A tryptophan, set in a helix just ahead of a short loop and a strand, is the most distinctive residue of this binding site. The target is the toxin component of a toxin-antitoxin system from Actinomycetota, possibly a single domain of it, and the binder is a nanobody of 121 residues. Every structure and every verdict on binding here comes from computation, not experiment.

Target sequence: MASERVFVLDQVPQRHPNVTKDDAATAWNHCLACTPAFDKDPDRYIAIGIDGKGRYVELVVIRKPGGLWLVIHAQTPPEQDIKRRLGFGRGN

Starting nanobody: QVQLVESGGGSVQAGGSLRLSCAASGVIFSIKNMGWFRQAPGKQREFVAAILLKTGITYYADSVKGRFTITRDNAKNTMYLQMDSLKPEDTAVYYCNALVLDPDGPPYMYWGQGTQVTVSS

A model of the two together, with the target as the first chain:
């Protein structure tokens, strides 16, 4: 059994069709860095992971009760400010 | 709840090799991945390498691919970074990190104190 459950919103591939639901879920399961988003939502996190195609994927996830992660945003490549926040500077 | 201790930094000439170690202690069964970041003076911290502890899958920044190798010794709870074909641009403080995903709490990234690597021409 996986230690975490993940659900990807339909809006993710709708907004960024080059990142499928499976790509986003894989990137979360292969998360390399994660930090609080520092906005008004205390259960929201930003992350960078790697999908099954070897791409760095920027994620926004929400922590839900019962060990569930809800992916509300995914894109590749990550935005530069997200890379800086998570330690993925210019060489990444 | 997790402590990370780096060792193995030092000075070498370009083309040389170094092996960094990171020993983990504390609540280590909660660690999802371990990795290395580095920071040169006046520059942002950058990702170097990571290993996913459940699967053993590894990832590398493009700048180090083919030259650096991350491995783990489960018996010692220690992660290694073998750095070959070192270049002056690899000069930095190298930080070991661990990402913890607690099912009941927020994700947390733990960091070591860092170890200096200096590569001279």
């Amino acid at each position: 059994m996986a230690s975490e459950r993940v659900f990807v919103l339909d809006q993710v591939p709708q907004r960024h069709p080059n990142v499928t639901k499976d790509d986003a879920a894989t990137a979360w399961n292969h998360c390399l860095a994660c930090t609080p988003a520092f906005d008004k939502d205390p259960d929201r996190y930003i992350a960078i992971g790697i999908d099954g195609k070897g791409r760095y994927v920027e994620l926004v996830v929400i922590r839900k009760p019962g060990g569930l992660w809800l992916v509300i945003h995914a894109q590749t490549p990550p935005e530069q400010d997200i890379k800086r926040r998570l330690g993925f500077g210019r060489g990444n | 709840q997790v402590q990370l201790v780096e060792s193995g930094g030092g000075s070498v000439q370009a083309g040389g090799s170094l092996r960094l170690s990171c020993a983990a202690s504390g609540v280590i069964f909660s660690i999802k991945n371990m990795g290395w970041f580095r920071q040169a003076p006046g520059k942002q911290r950058e990702f170097v390498a990571a290993i996913l502890l459940k699967t053993g899958i590894t990832y590398y920044a493009d700048s180090v691919k083919g030259r650096f190798t991350i491995t783990r010794d489960n018996a010692k709870n220690t992660m290694y970074l073998q750095m070959d074909s070192l270049k002056p641009e690899d000069t930095a403080v190298y930080y070991c990190n661990a990402l913890v995903l607690d099912p009941d709490g927020p994700p947390y990234m733990y960091w070591g104190q860092g170890t200096q690597v200096t590569v001279s021409s």

Numbering runs sequentially along each chain rather than following an antibody scheme. In the starting model, the binder's CDR3 places Leu101 against that tryptophan, target Trp28, and Leu99 against target Cys31. From CDR1, Asn33 hydrogen bonds to the Cys31 backbone, while Leu52 and Tyr59 of CDR2 meet target His30. The binder's framework contributes Phe37 and Phe47, both touching target Phe88.

Each variant makes one replacement in the template, the best design so far, and is compared with it.

## Variant 1: L101P

Compared with the template, L101P in CDR3 produces far looser predicted binding. Leu101 rests against target Trp28, whereas the proline variant cannot be placed reliably on the target. Proline shortens the side chain and restricts the backbone, and either change could be responsible in this setting.

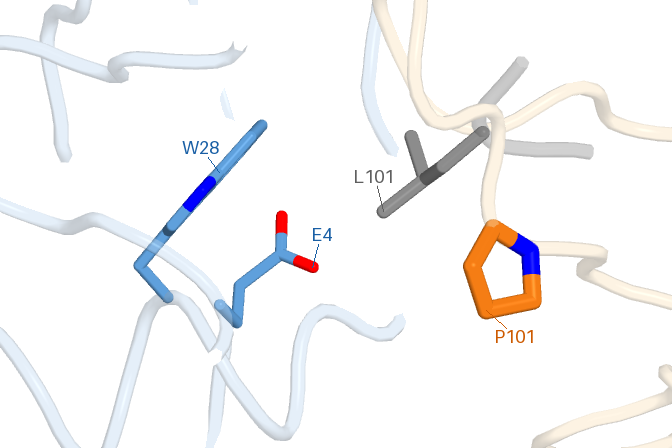
L101P is shown near target Glu4 and Trp28, with the old side chain in gray, the new one in orange and target residues in blue. The close-ups each come from a single predicted structure, whose polar contacts are dashed; the text goes by what most predictions agree on, which may be fewer bonds.

## Variant 2: L101K

Against the target, L101K makes for a worse binder in the model. Lysine only grazes target Trp28, Asn29 and Cys31, the nanobody shifts, and its Tyr59 stops packing against target His30. A flexible, charged chain is probably a poor substitute for leucine beside the indole ring.

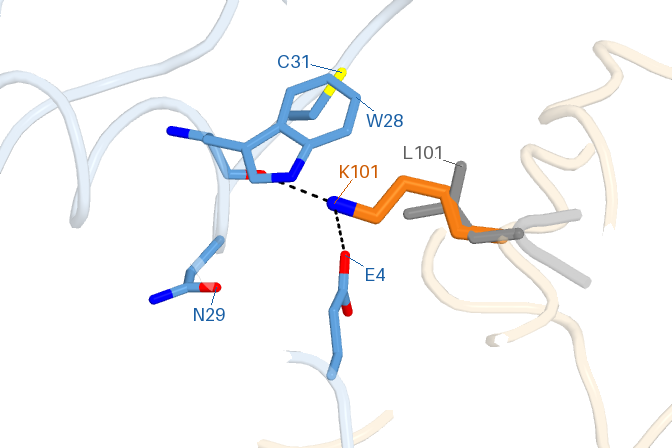
L101K is shown with target Glu4, Trp28, Asn29 and Cys31.

## Variant 3: Y108P

In silico, Y108P in CDR3 should raise affinity for the target. Tyr108 has no steady partner, but proline lies against target Cys34 and Tyr45. The loop's contacts are redistributed: binder Pro106 leaves Tyr45, Pro107 leaves Cys34 and Trp69, and Gly105 gains a backbone hydrogen bond to target Arg63. Proline plausibly stiffens the loop while offering a nonpolar ring to these strand residues. This variant becomes the template.

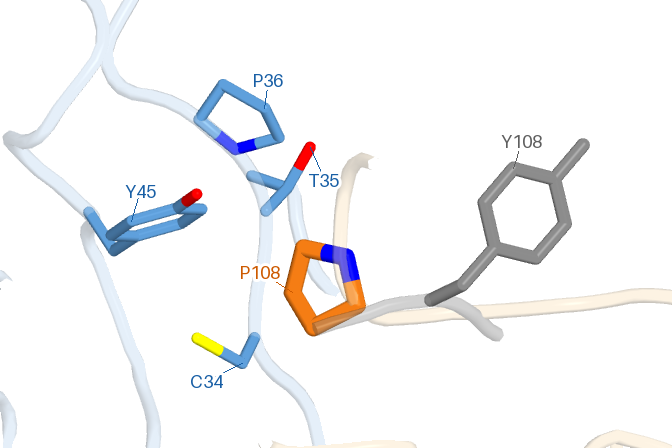
Y108P is shown with target Cys34, Thr35, Pro36 and Tyr45.

## Variant 4: L101P

Made in the Pro108 template, L101P pushes predicted binding sharply downward. Leu101 here touches both Trp28 and Trp69 of the target, while proline merely brushes Glu4. In this arrangement the leucine seems to supply hydrophobic contact that nothing else replaces.

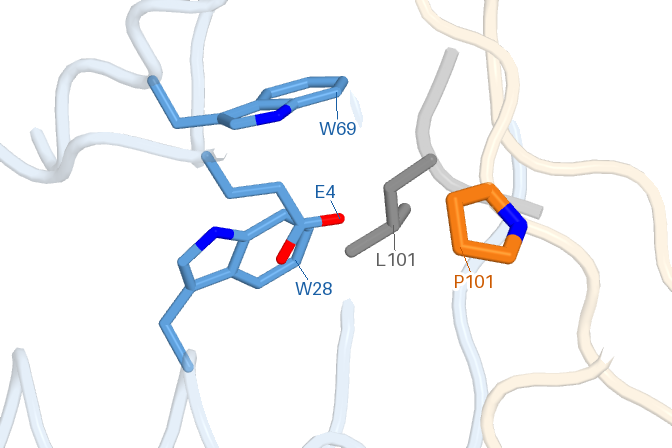
L101P is shown with target Glu4, Trp28 and Trp69.

## Variant 5: L99G

Relative to the template, L99G in CDR3 gives much weaker modelled binding. Leu99 covers target Cys31, and with glycine no dependable complex emerges. Removing the side chain probably leaves a gap, and it may also loosen the base of the loop.

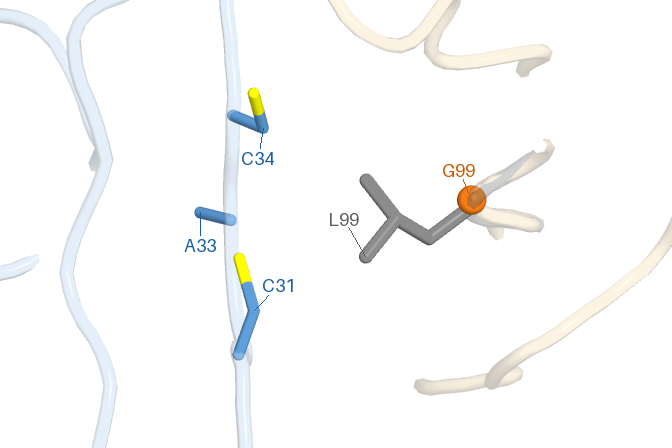
L99G, laid onto the template's pose, is shown with target Cys31, Ala33 and Cys34.

## Variant 6: L99T

L99T makes for a far worse binder by prediction. The leucine contact with target Cys31 gives way to an uncertain binding position. Threonine is shorter, more polar and branched close to the backbone, so it may be unable to cover the same surface.

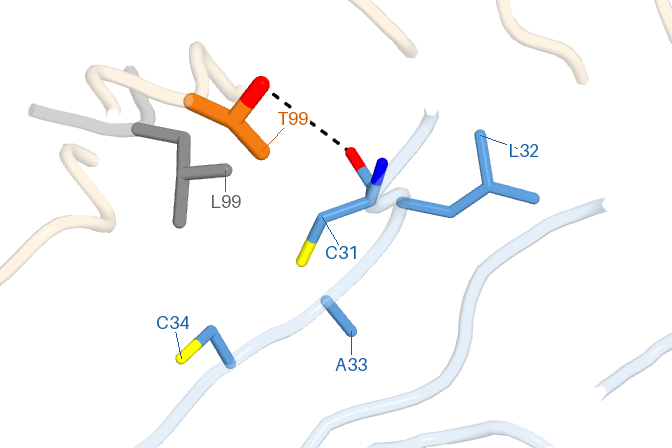
L99T is shown with target Cys31, Leu32, Ala33 and Cys34.

## Variant 7: N33M

In silico, N33M in CDR1 should leave affinity about the same. Asparagine hydrogen bonds to the backbone of target Cys31, whereas methionine leans against target Leu32. A polar contact appears to be traded for a nonpolar one of similar worth, and the template keeps Asn33.

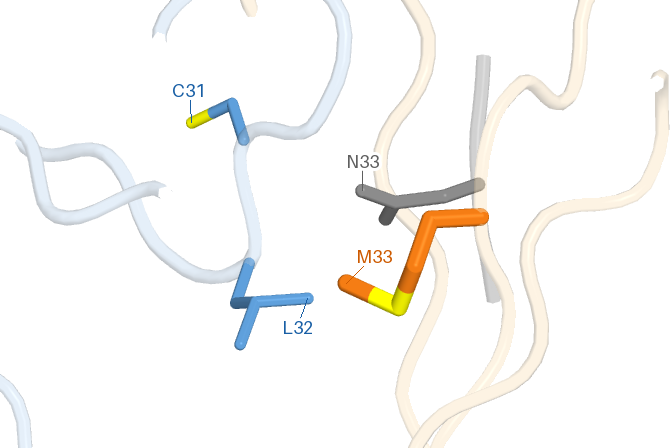
N33M is shown with target Cys31 and Leu32.

## Variant 8: Y59H

Y59H in CDR2 barely moves predicted binding. In this template, Tyr59 hydrogen bonds to target His30 and lies against Leu32 and Ile50. Histidine gives up the bond but keeps both nonpolar partners, suggesting that the ring matters more than the hydroxyl. Tyr59 is retained.

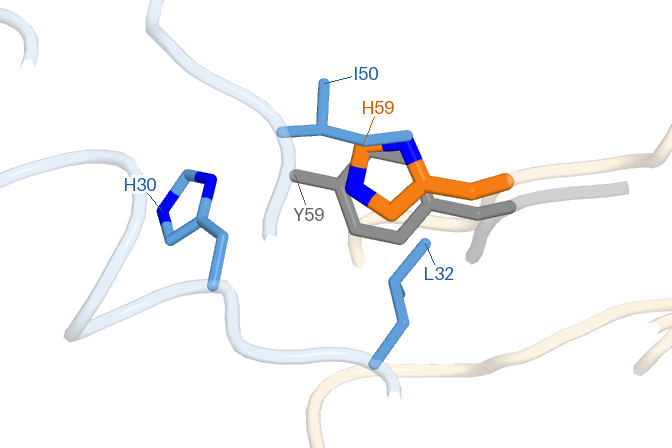
Y59H is shown with target His30, Leu32 and Ile50.

## Variant 9: L99D

Set beside the template, L99D produces far looser computed binding. Where leucine meets target Cys31, aspartate leaves the model without a credible docking position. Burying a short, charged side chain costs it its surrounding water, and this patch probably offers little in return.

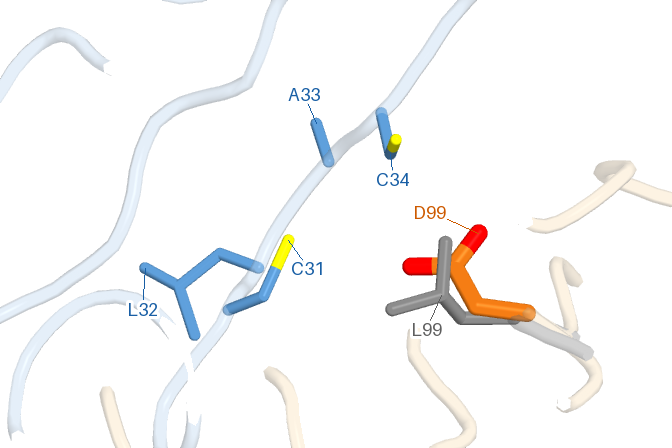
L99D, laid onto the template's pose, is shown with target Cys31, Leu32, Ala33 and Cys34.

## Variant 10: P108Q

Against the target, P108Q is expected to make a much poorer binder. Proline sits against target Cys34 and Tyr45, but the glutamine variant finds no well-defined placement. Glutamine is flexible and polar, so it likely supplies neither the backbone restraint nor the ring surface of proline.

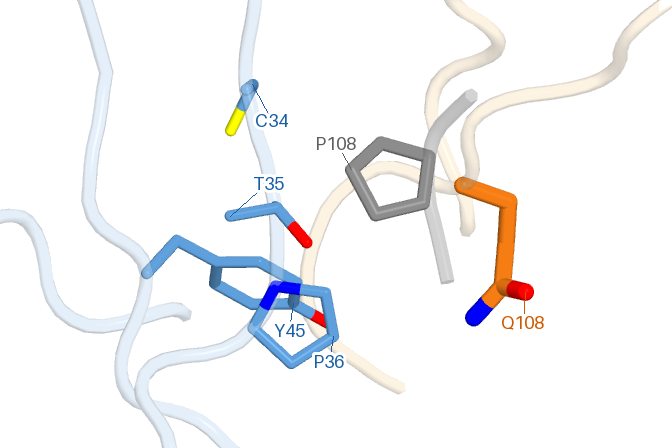
P108Q, laid onto the template's pose, is shown with target Cys34, Thr35, Pro36 and Tyr45.

## Variant 11: Y59M

In silico, Y59M should lower affinity greatly. Methionine keeps the contact with target Ile50 but loses Leu32 and the hydrogen bond to His30. Histidine also lacks that bond at no evident cost, so the likelier cause is the loss of a flat ring that spans both aliphatic residues in this pose.

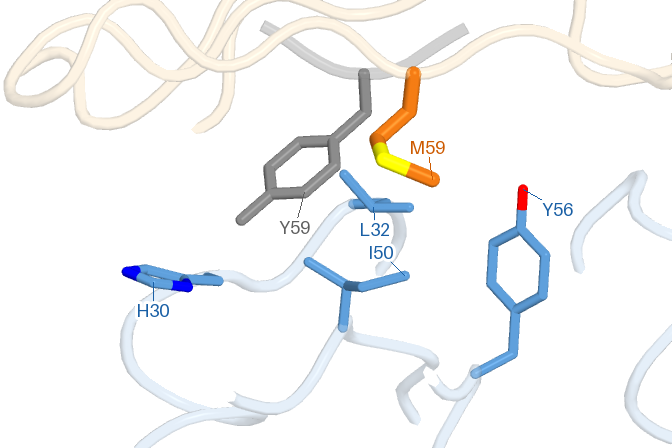
Y59M is shown with target His30, Leu32, Ile50 and Tyr56.

## Variant 12: L52T

L52T in CDR2 pushes modelled binding downward. Leucine presses against target His30, which threonine scarcely reaches, and binder Lys32 also loses contact with target Asn29. The histidine ring seems to favor a longer nonpolar neighbor.

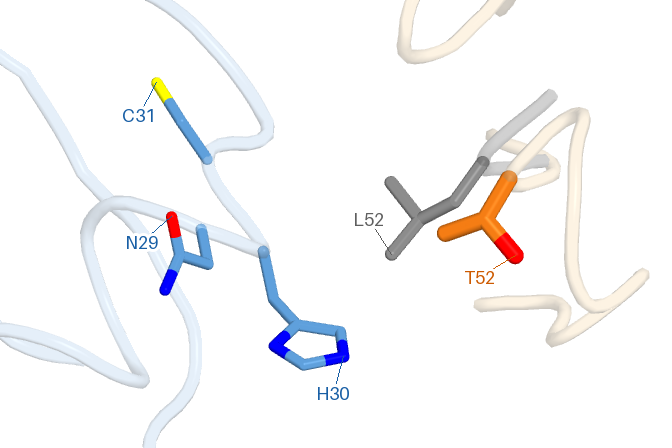
L52T is shown with target Asn29, His30 and Cys31.

## Variant 13: I57L

Compared with the template, I57L in CDR2 yields roughly equivalent predicted binding. Both isomers only skim target His30, so moving a branch point at the rim of the interface probably changes little. Ile57 stays.

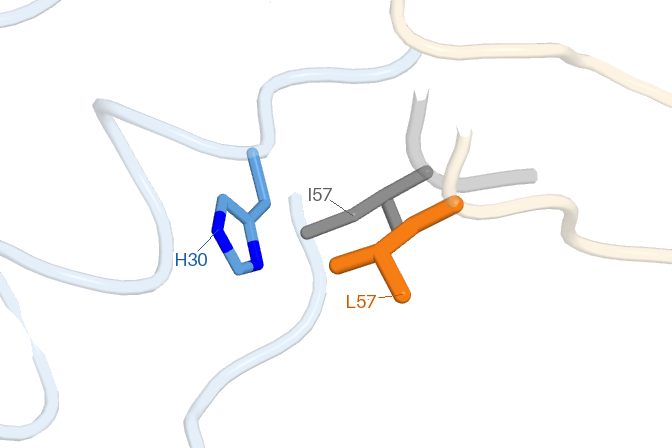
I57L is shown with target His30.

## Variant 14: A50Q

A50Q in CDR2 makes for a far worse binder in the calculation. Alanine has only a glancing contact with target Leu32, yet the glutamine variant has no trustworthy bound arrangement. A light contact need not mean spare room, and the larger polar side chain may crowd the interface.

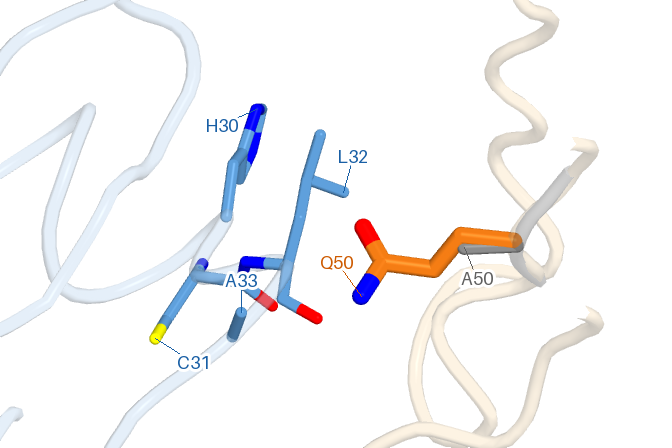
A50Q, laid onto the template's pose, is shown with target His30, Cys31, Leu32 and Ala33.

## Variant 15: P108K

In silico, P108K should cut affinity steeply. The nanobody docks differently, and lysine, instead of meeting target Cys34 and Tyr45, just grazes Glu4. Together with the glutamine result, this suggests that long, flexible polar side chains suit the position less well than either proline or the original tyrosine.

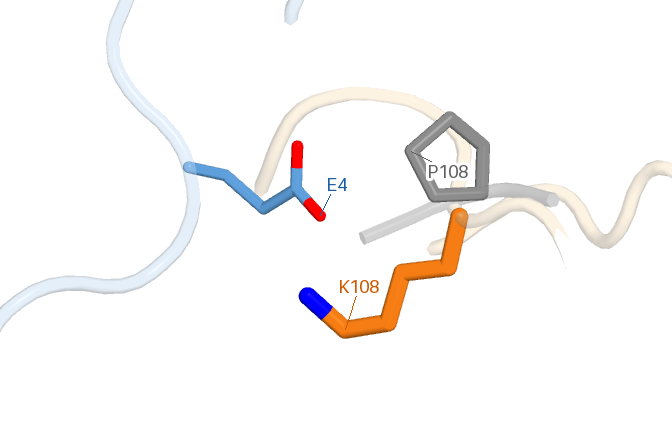
P108K is shown near target Glu4, with the old binder laid onto the new pose.

## Variant 16: L99F

L99F pushes predicted binding upward. Phenylalanine keeps target Cys31 and extends to Trp28 and Asn29, and the nanobody settles into a shifted position. Binder Phe37 now reaches target Ala33, Asn97 hydrogen bonds to the backbone of target Leu32, and Leu101 adds target Asn29. In exchange, binder Lys32 leaves Asn29, and Tyr59 loses both Leu32 and its bond to His30.

The broad ring probably fills space that leucine only partly occupies, consistent with the poor showing of glycine, threonine and aspartate. This variant becomes the template.

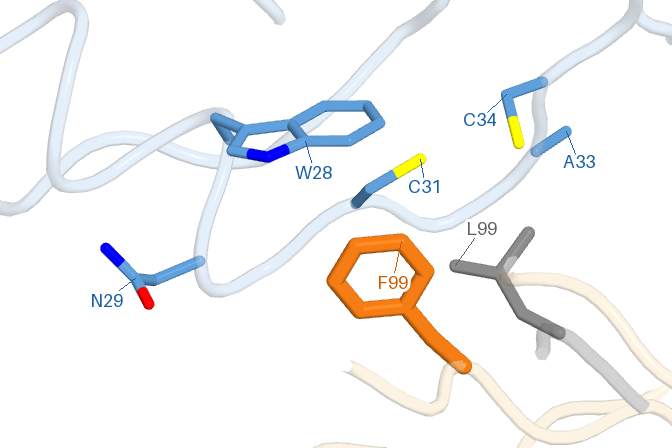
L99F is shown with target Trp28, Asn29, Cys31, Ala33 and Cys34.

## Variant 17: L101P

Compared with the Phe99 template, L101P produces tighter predicted binding. Leucine's contacts with target Trp28, Asn29 and Trp69 give way to a backbone hydrogen bond from position 101 to Trp69. Further along CDR3, Pro103 comes to rest against target Leu68 and Trp69, and Asp104 forms a salt bridge with target Arg5.

The only sequence difference from variant 4 is Phe99, so that residue accounts for the reversal. With phenylalanine covering Trp28, leucine presumably becomes dispensable, and proline can shape the loop toward the Trp69 strand. The replacement is carried forward.

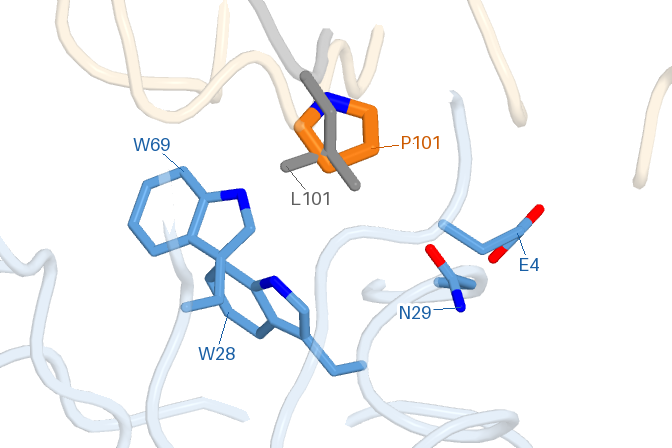
L101P is shown with target Glu4, Trp28, Asn29 and Trp69.

## Variant 18: F99V

Against the target, F99V makes for a much worse predicted binder. Phenylalanine spans target Trp28, Asn29 and Cys31, while the valine variant cannot be positioned with any certainty. Valine is hydrophobic but short, which suggests that this position needs reach as well as nonpolar character.

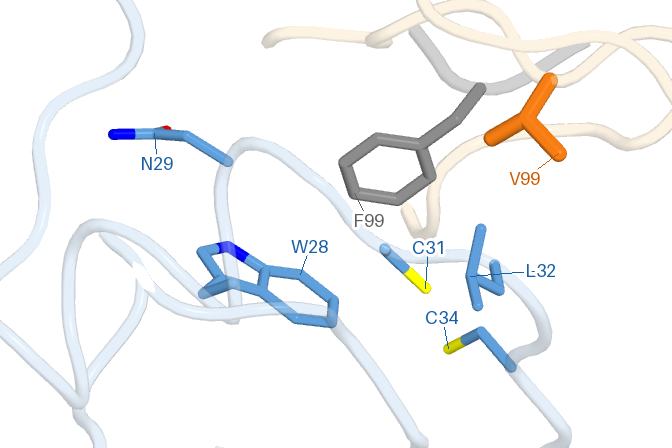
F99V is shown with target Trp28, Asn29, Cys31, Leu32 and Cys34.

## Variant 19: D104I

In silico, D104I in CDR3 should not appreciably alter affinity. The salt bridge with target Arg5 disappears, and isoleucine lies against target Gly67 instead. The ion pair may be worth little, or the new contact may offset its loss. Asp104 remains.

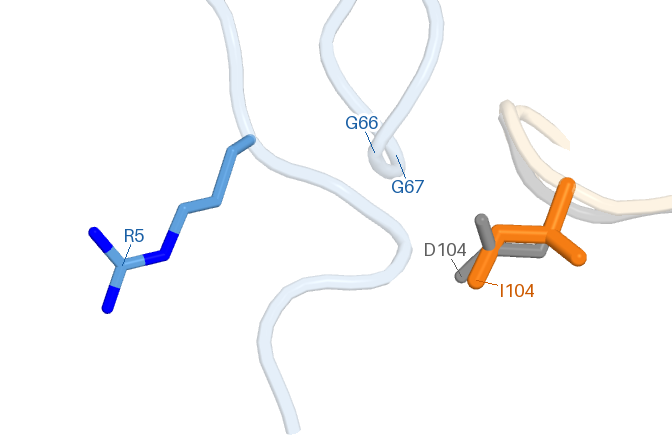
D104I is shown with target Arg5, Gly66 and Gly67.

## The resulting design

The best design overall is variant 17, which carries Y108P, L99F and L101P, all in CDR3. Its predicted binding is far better than that of the starting nanobody, and its interface is modelled with confidence.

Final nanobody: QVQLVESGGGSVQAGGSLRLSCAASGVIFSIKNMGWFRQAPGKQREFVAAILLKTGITYYADSVKGRFTITRDNAKNTMYLQMDSLKPEDTAVYYCNAFVPDPDGPPPMYWGQGTQVTVSS

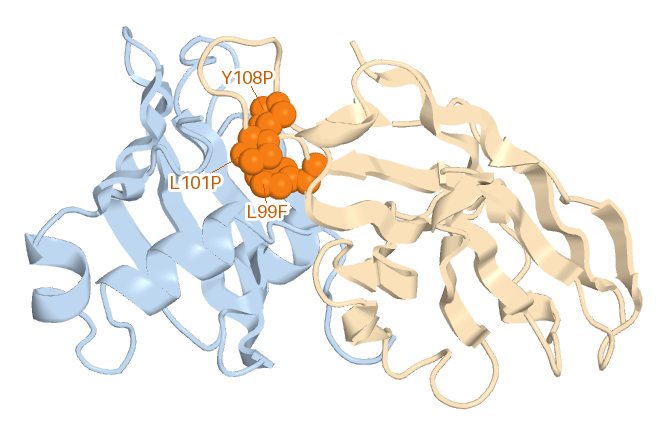
The final complex is shown with the target in pale blue, the binder in pale orange and the side chains that differ from the start as orange spheres.

## What the target favors

The predictions favor a large hydrophobic side chain at binder position 99, with phenylalanine the best of those tried, covering target Trp28, Asn29 and Cys31. They also favor proline at 108, which in the final model lies against target Trp28, Tyr45 and Trp69. Position 101 depends on its context: leucine is preferred alongside Leu99, and proline once Phe99 is present.

Around this core, the models favor leucine at 52 against target His30, a small residue at 50, and an aromatic ring at 59 beside target Ile50, although these preferences are tested only before the shift that accompanies Phe99. Binder Phe37, Phe47 and Met109 add nonpolar contacts along the target strand from Leu32 to Cys34, and Asn97 and Gly105 supply hydrogen bonds, but none is varied. Positions 33, 57 and 104 each tolerate the one alternative tried.

The predictions argue against short or charged side chains at 99, flexible polar ones at 108, lysine at 101, glutamine at 50, threonine at 52 and methionine at 59. Above all, they favor keeping target Trp28 covered by a substantial hydrophobic side chain, with prolines shaping CDR3 around it.